# A minibinder interface on a Sporolactobacillus DUF1934 protein

A loop phenylalanine marks this site on the target, a DUF1934 domain-containing protein from Sporolactobacillus. Both helices of the 68-residue minibinder meet it, while the loop between them lies against the target's strands. All structures and binding effects described here are computed predictions, not measurements.

Target sequence: MKTRNAEIVFTSRMNGHGQSDQEQKTTAVLRGRIGVSGSSLYLSFSDKIADVGPADYTVRISGNEALILRKGALPMRQPLLLGTTMDGTYETAFGLMETKATAEKIETVSDSSGNSGSVHLVYELNMQGQSVGKLTLDYHYMVN

Starting binder: MPRRRRRLSPAARRALLAVLIPALIRLLARDLHGPGGSESPEERRERRRLFRELLRQAAELLEALERQ

Here is the predicted structure of the unmutated complex.
């Protein structure tokens, strides 16, 4: 698969149950790569998790499916499928956590050149049997 | 007035757990499925410390409820 260097602006929003004004939001500007193989879009990037170490992320999107993967520090794997609950894992300093995610949106947009675009993921998340809330992940990429 | 804190009822313990468990989840969720943003090493250590403290309190409440 041929990949191209890109800037990726990642935003994560989480809204919990019961208190709507307790939204948790993070934003990161990342250097990474994008690639296309068949019907799949791949975003890859690395980040140093503070006080833990380096992590390598891969996000794959194809049709109604997505996969969010982190290797290295704090390994994590979350498959997503539109309308279907998918099991995932999240390794923490306190142990391995089991997650369940039910995707409401898996959307991609690209400009005509393929040089910029976005990925928009929305899903309900459960961790160890407890509702976490609704997560919204946005990746905006621009090829350098 | 009493010098010691009054013991919590089982209902009060359950109510406190209902607050502590979502708080624990929110502390883990900052970097759950992506980068956590501009968190410094010091901020991350403090988040871990707080998680451990809240987890200890939740464990004590659960143990107390199991004795009831």
């Amino acid at each position: 698969m041929k990949t191209r260097n890109a800037e990726i602006v990642f935003t994560s929003r989480m809204n919990g149950h019961g208190q709507s004004d307790q939204e948790q939001k993070t934003t990161a500007v990342l250097r990474g790569r994008i690639g296309v193989s068949g019907s799949s879009l791949y975003l890859s990037f690395s980040d140093k998790i503070a006080d833990v170490g380096p992590a390598d992320y891969t996000v794959r999107i194809s049709g109604n499916e997505a996969l969010i993967l982190r290797k290295g520090a704090l390994p994590m794997r979350q498959p997503l499928l539109l309308g279907t609950t998918m099991d995932g894992t999240y390794e923490t300093a306190f142990g391995l956590m089991e997650t369940k995610a039910t995707a409401e949106k898996i959307e991609t947009v690209s400009d005509s050149s393929g040089n910029s675009g976005s990925v928009h993921l929305v899903y309900e998340l459960n961790m160890q049997g407890q509702s976490v809330g609704k997560l919204t992940l946005d990746y905006h990429y621009m090829v350098n | 007035m009493p010098r010691r804190r009054r013991r919590l009822s089982p209902a009060a313990r359950r109510a406190l757990l209902a607050v502590l468990i979502p708080a624990l989840i929110r502390l883990l969720a900052r970097d759950l499925h992506g980068p956590g943003g501009s968190e410094s090493p010091e901020e991350r250590r403090e988040r871990r410390r707080l998680f451990r403290e809240l987890l200890r309190q939740a464990a004590e409440l659960l143990e107390a409820l199991e004795r009831q």

Each candidate edits the baseline, the best binder so far.

## The connecting loop and its flanks

Assuming the binder acquires tyrosine in place of Arg30, methionine in place of Asp31 and isoleucine in place of Arg52, the complex is predicted to be less stable. In the baseline, Asp31 hydrogen-bonds to target Arg70 and Tyr90, Arg52 rests against target Phe94, and Arg30 is peripheral. The candidate has no reliable placement, and the edits' effects cannot be separated.

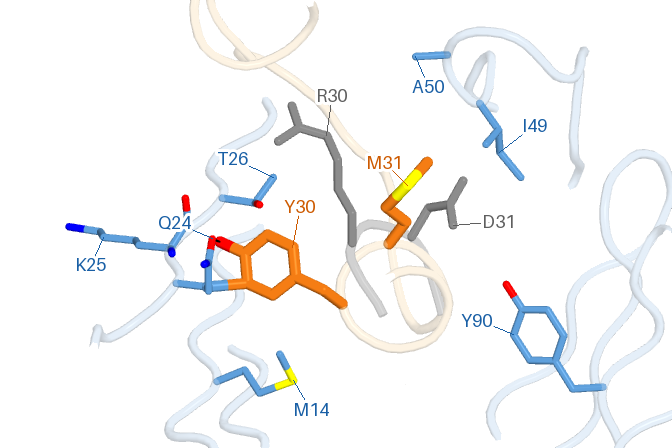
Methionine in place of Asp31 and tyrosine in place of Arg30, with old side chains gray, new ones orange, and target residues, including Thr26 and Tyr90, blue. Each close-up shows one of several predicted models, with close polar atoms joined by dashes; the text follows the consensus of the predictions, so the two can differ.

Introducing glutamate in place of Ala29, proline in place of Leu32 and tyrosine in place of Arg45 decreases predicted affinity. The original residues meet, respectively, target Met14, the Tyr90–Leu125–Met127 patch and Asp51. The new contacts are uncertain, but proline could distort the loop, and tyrosine cannot keep the salt bridge to Asp51.

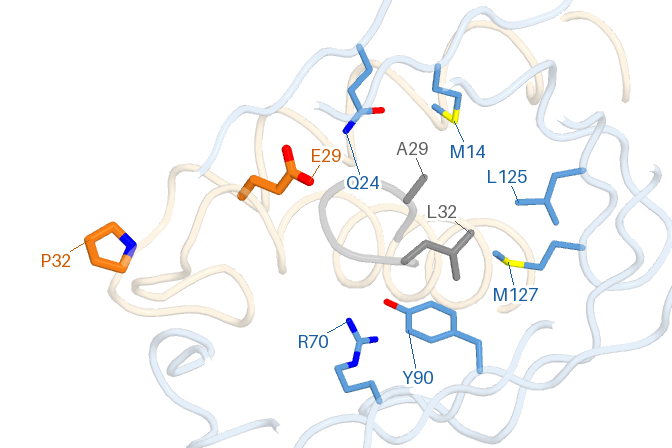
Proline in place of Leu32 and glutamate in place of Ala29, overlaid on the baseline near target Met14 and Tyr90.

With valine in place of Asp31, asparagine in place of Pro35 and tryptophan in place of Arg48, modelled binding deteriorates. Pro35 normally nestles among target Phe10, Leu30, Phe45, Asp47 and Tyr57, a largely hydrophobic pocket that may suit asparagine poorly. Arg48's salt bridge to target Asp51 is also forfeited. No dependable structure shows which matters.

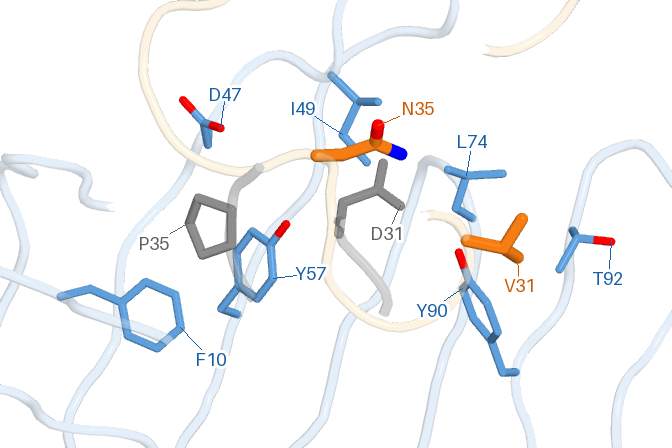
Asparagine in place of Pro35 and valine in place of Asp31, overlaid on the baseline near target Phe10, Tyr57 and Tyr90.

## The helix faces

Given leucine in place of Ile21, threonine in place of Arg30, valine in place of Phe51 and methionine in place of Arg52, the complex is expected to lose stability. Baseline Ile21 touches target Gln130, while Phe51 and Arg52 meet target Phe94. Poorer coverage of that ring is possible, though the new arrangement is unresolved.

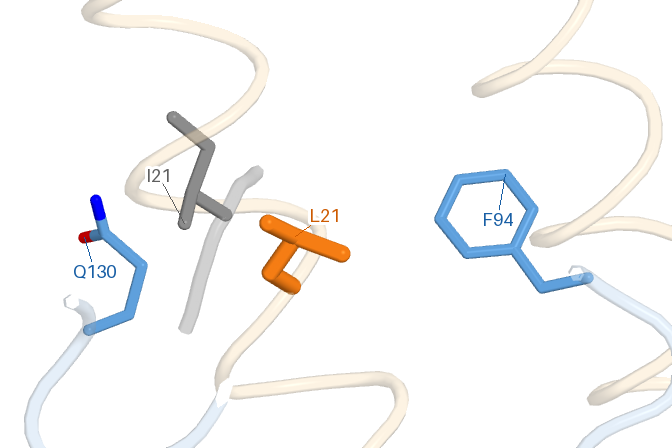
Leucine in place of Ile21, with target Phe94 and Gln130.

Introducing glutamine in place of Phe51 lowers computed affinity. This edit alone leaves the binder without a well-defined position. Phe51 lies against target Phe94, and a flexible polar amide is probably a poor substitute for that contact between aromatic rings.

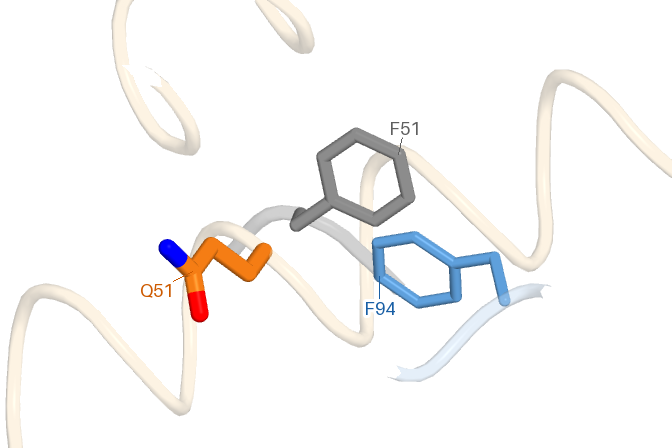
Glutamine in place of Phe51, beside target Phe94.

For tyrosine in place of Arg26, predicted binding deteriorates. Arg26 only grazes target Met14, Gly16, Gln22 and Gln24, and the candidate cannot be placed reliably. These faint contacts do not explain the loss.

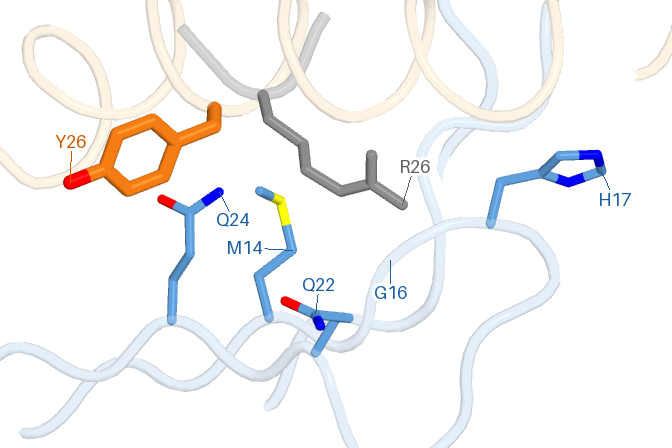
Tyrosine in place of Arg26, near target Met14, Gln22 and Gln24.

## The loop against the strands

If the binder acquires tyrosine in place of Gly36 and aspartate in place of Glu39, the modelled complex is less stable. The original residues merely brush target Thr26 and Ala50, respectively. No clear new structure emerges, but the loop may need glycine's small size or backbone freedom.

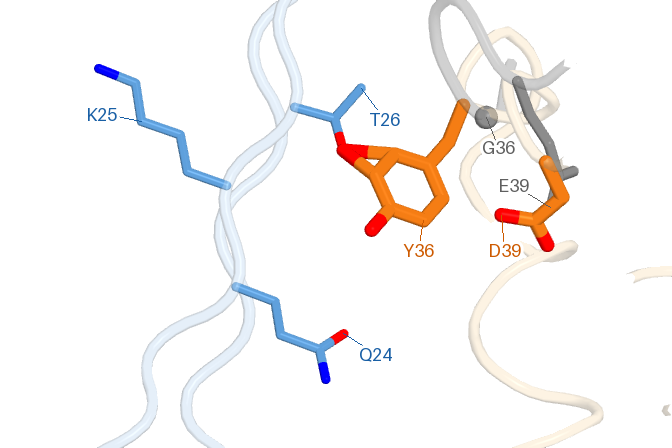
Tyrosine in place of Gly36 and aspartate in place of Glu39, near target Gln24, Lys25 and Thr26.

Introducing glutamine in place of Leu32, phenylalanine in place of His33, glutamate in place of Pro35 and leucine in place of Glu39 reduces predicted affinity. Baseline His33 sits among target Ile68, Met76, Gln78, Tyr123 and Leu125, making a hydrogen bond to Tyr123 that phenylalanine's ring cannot. Binder positions 32 and 35 also turn polar in mostly hydrophobic surroundings. With the new geometry unknown, any of these could contribute.

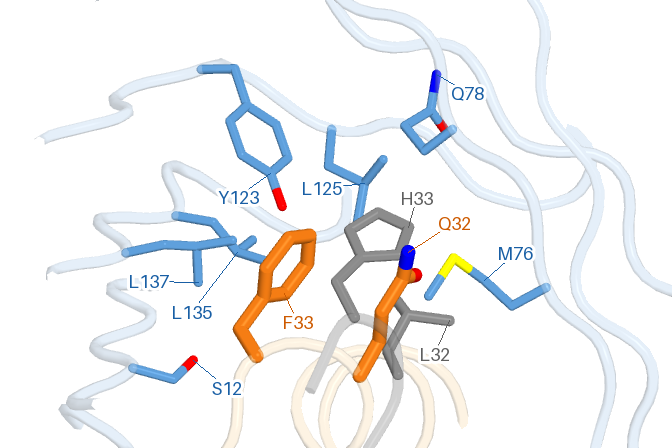
Phenylalanine in place of His33 and glutamine in place of Leu32, overlaid on the baseline near target Met76, Tyr123 and Leu125.

With isoleucine in place of Leu32 and alanine in place of Leu54, computed binding improves, and this candidate becomes the baseline. Ile32 keeps the backbone hydrogen bond to target Arg70 and adds one to Tyr90. Its packing retains target Tyr90 and moves from Leu125 and Met127 to Leu135. Isoleucine's branching may seat the loop better, although position 54, without a persistent contact before or after, could contribute indirectly.

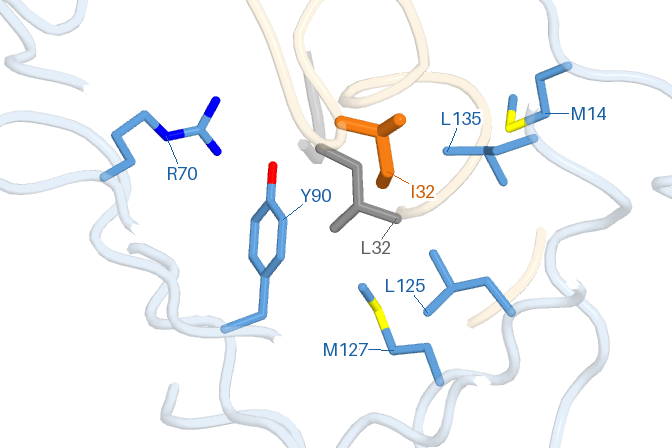
Isoleucine in place of Leu32, among target Arg70, Tyr90 and Leu135.

Assuming aspartate in place of Gly36, the complex is predicted to be far less stable. Gly36 lies lightly against target Thr26 and Asp47, and the candidate finds no convincing fit. Together with the earlier tyrosine candidate, this suggests little tolerance for a side chain here. Repulsion from Asp47 may add to the cost.

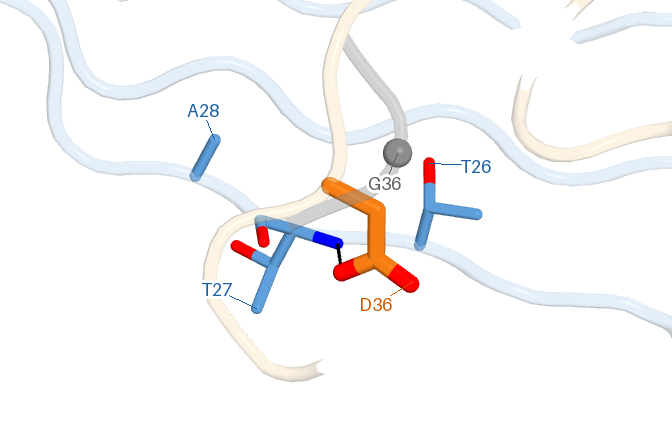
Aspartate in place of Gly36, near target Thr26, Thr27 and Ala28.

## Around target Phe94 and Met97

Introducing tyrosine in place of Ala58 increases predicted affinity, and the edit is carried forward. Alanine makes no lasting contact in the baseline, whereas tyrosine reaches target Phe94. Binder Leu17, Ile21 and Arg47 also gain contacts with target Phe94, Met97 and Ala50, respectively, so the benefit may partly reflect how both helices settle.

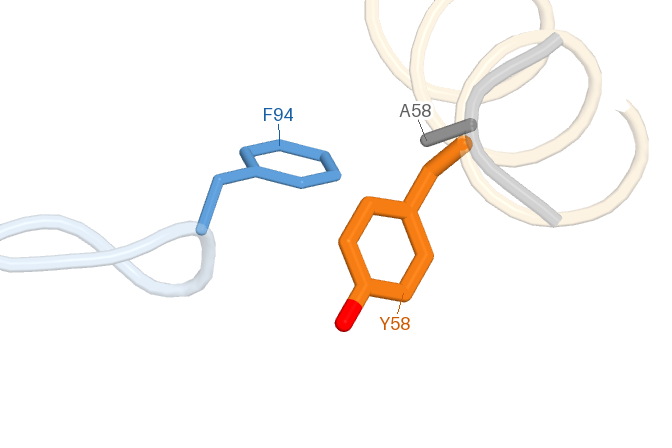
Tyrosine in place of Ala58 beside target Phe94, with the earlier binder overlaid.

For glutamine in place of Leu24, aspartate in place of Glu39 and proline in place of Arg48, modelled binding deteriorates. Position 24 loses its contact with target Phe94, position 48 loses its salt bridge to target Asp51, and position 39 stays marginal. Proline may also disturb the second helix. The binder shifts, gaining contacts with target Ser12 and Val132 while its Ile21 leaves target Met97 and Gln128.

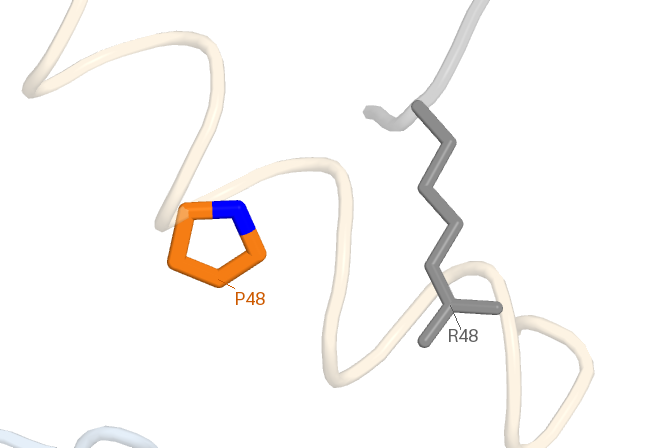
Proline in place of Arg48, with the earlier binder overlaid and no target residue close enough to draw.

Should the binder acquire valine in place of Leu28, asparagine in place of Arg30, leucine in place of Phe51 and tryptophan in place of Tyr58, the complex is expected to be much less stable. Baseline Leu28 meets target Leu74 and Tyr90, while Phe51 and Tyr58 meet target Phe94. Smaller side chains at 28 and 51 might leave gaps, but no trustworthy structure confirms this.

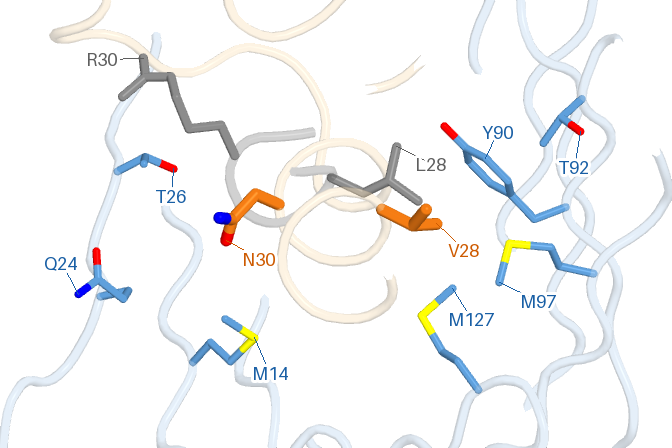
Valine in place of Leu28 and asparagine in place of Arg30, near target Thr26, Tyr90 and Thr92.

Introducing serine in place of Pro2, threonine in place of Ile21 and phenylalanine in place of Leu28 raises computed affinity, and all three join the baseline. Ser2 stays clear of the interface, and Thr21 keeps the contacts with target Met97, Gln128 and Gln130. Phe28 adds target Thr92 to Leu74 and Tyr90, and binder Leu24 and Ile25 gain target Met97 and Met127, respectively. Fuller hydrophobic packing is a plausible cause, though no edit is isolated.

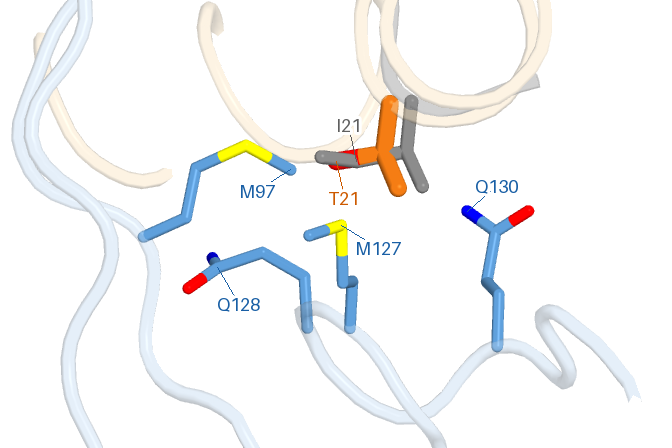
Threonine in place of Ile21, near target Met97, Gln128 and Gln130.

With isoleucine in place of Leu24, valine in place of Asp31, proline in place of Ser38 and glutamate in place of Leu55, predicted binding improves, and all four are kept. Val31 loses aspartate's contact with target Ile49 but preserves the backbone hydrogen bonds to Arg70 and Tyr90, which need no acidic side chain. Ile24 still meets target Phe94 and Met97, Glu55 still meets Phe94, and Pro38 only skims target Thr27. Such similar contacts leave the gain unexplained.

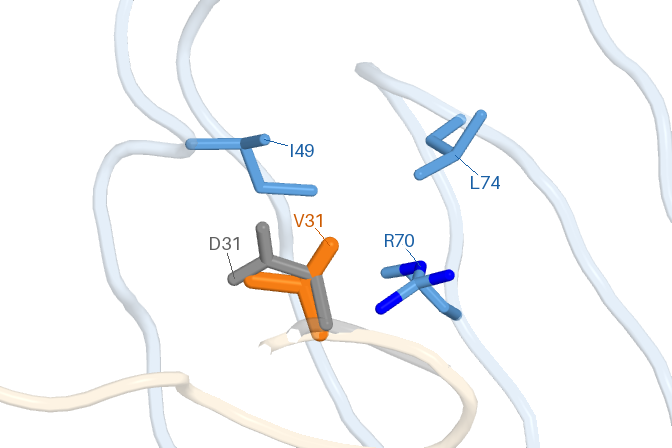
Valine in place of Asp31, near target Ile49, Arg70 and Leu74.

Assuming alanine in place of Tyr58, the modelled complex is about as stable as before, and the baseline keeps tyrosine. Alanine now touches target Phe94 itself, and binder Arg47 gains a contact with target Asp51. The large ring that helps earlier appears dispensable after the intervening edits.

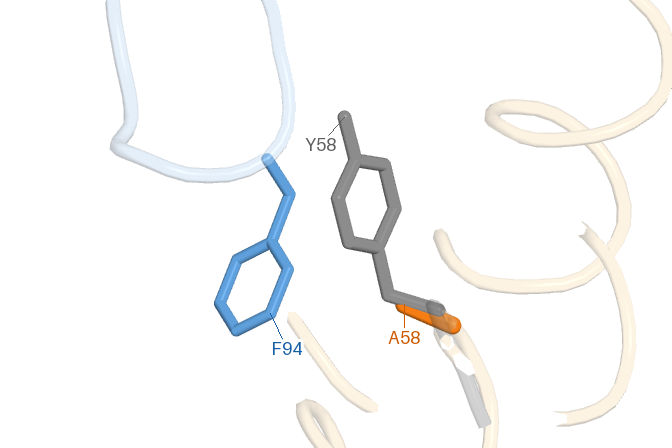
Alanine in place of Tyr58, beside target Phe94.

## The whole interface

The best design has a confidently modelled interface and is predicted to bind far better than the starting binder. It carries Ser2, Thr21, Ile24, Phe28, Val31, Ile32, Pro38, Ala54, Glu55 and Tyr58.

Final binder: MSRRRRRLSPAARRALLAVLTPAIIRLFARVIHGPGGPESPEERRERRRLFREAERQYAELLEALERQ

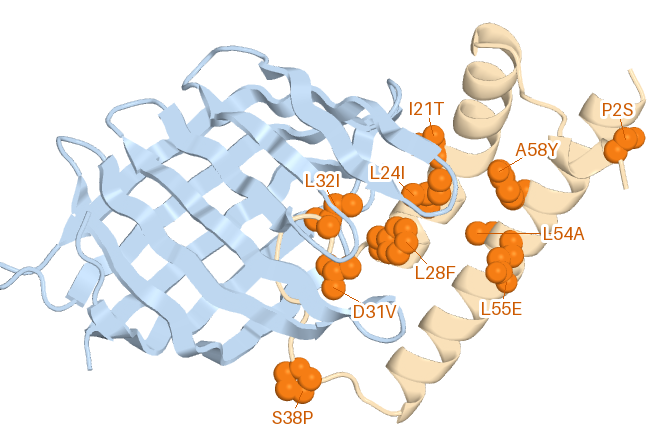
The final complex, with the target pale blue, the binder pale orange and side chains that differ from the start as orange spheres.

Against the target's strands, the predictions favor a loop whose positions 31 and 32 make backbone hydrogen bonds to target Arg70 and Tyr90. The favored loop has hydrophobic Ile32, His33 bonded to target Tyr123, Pro35 in the aromatic-lined pocket, and glycine at 36.

On the helices, they favor nonpolar packing around target Phe94 and Met97, with aromatic Phe51 and an aliphatic residue at 24. Bulky Phe28 covers target Leu74 and Thr92, and Arg47 and Arg48 supply positive charge opposite target Asp51. Position 58 ultimately accepts either tyrosine or alanine.

Single edits argue against aspartate at binder position 36, glutamine at 51 and tyrosine at 26. Combined edits suggest, less firmly, avoiding polar residues at 24, 32 and 35, proline at 32 or 48, and a smaller side chain at 28.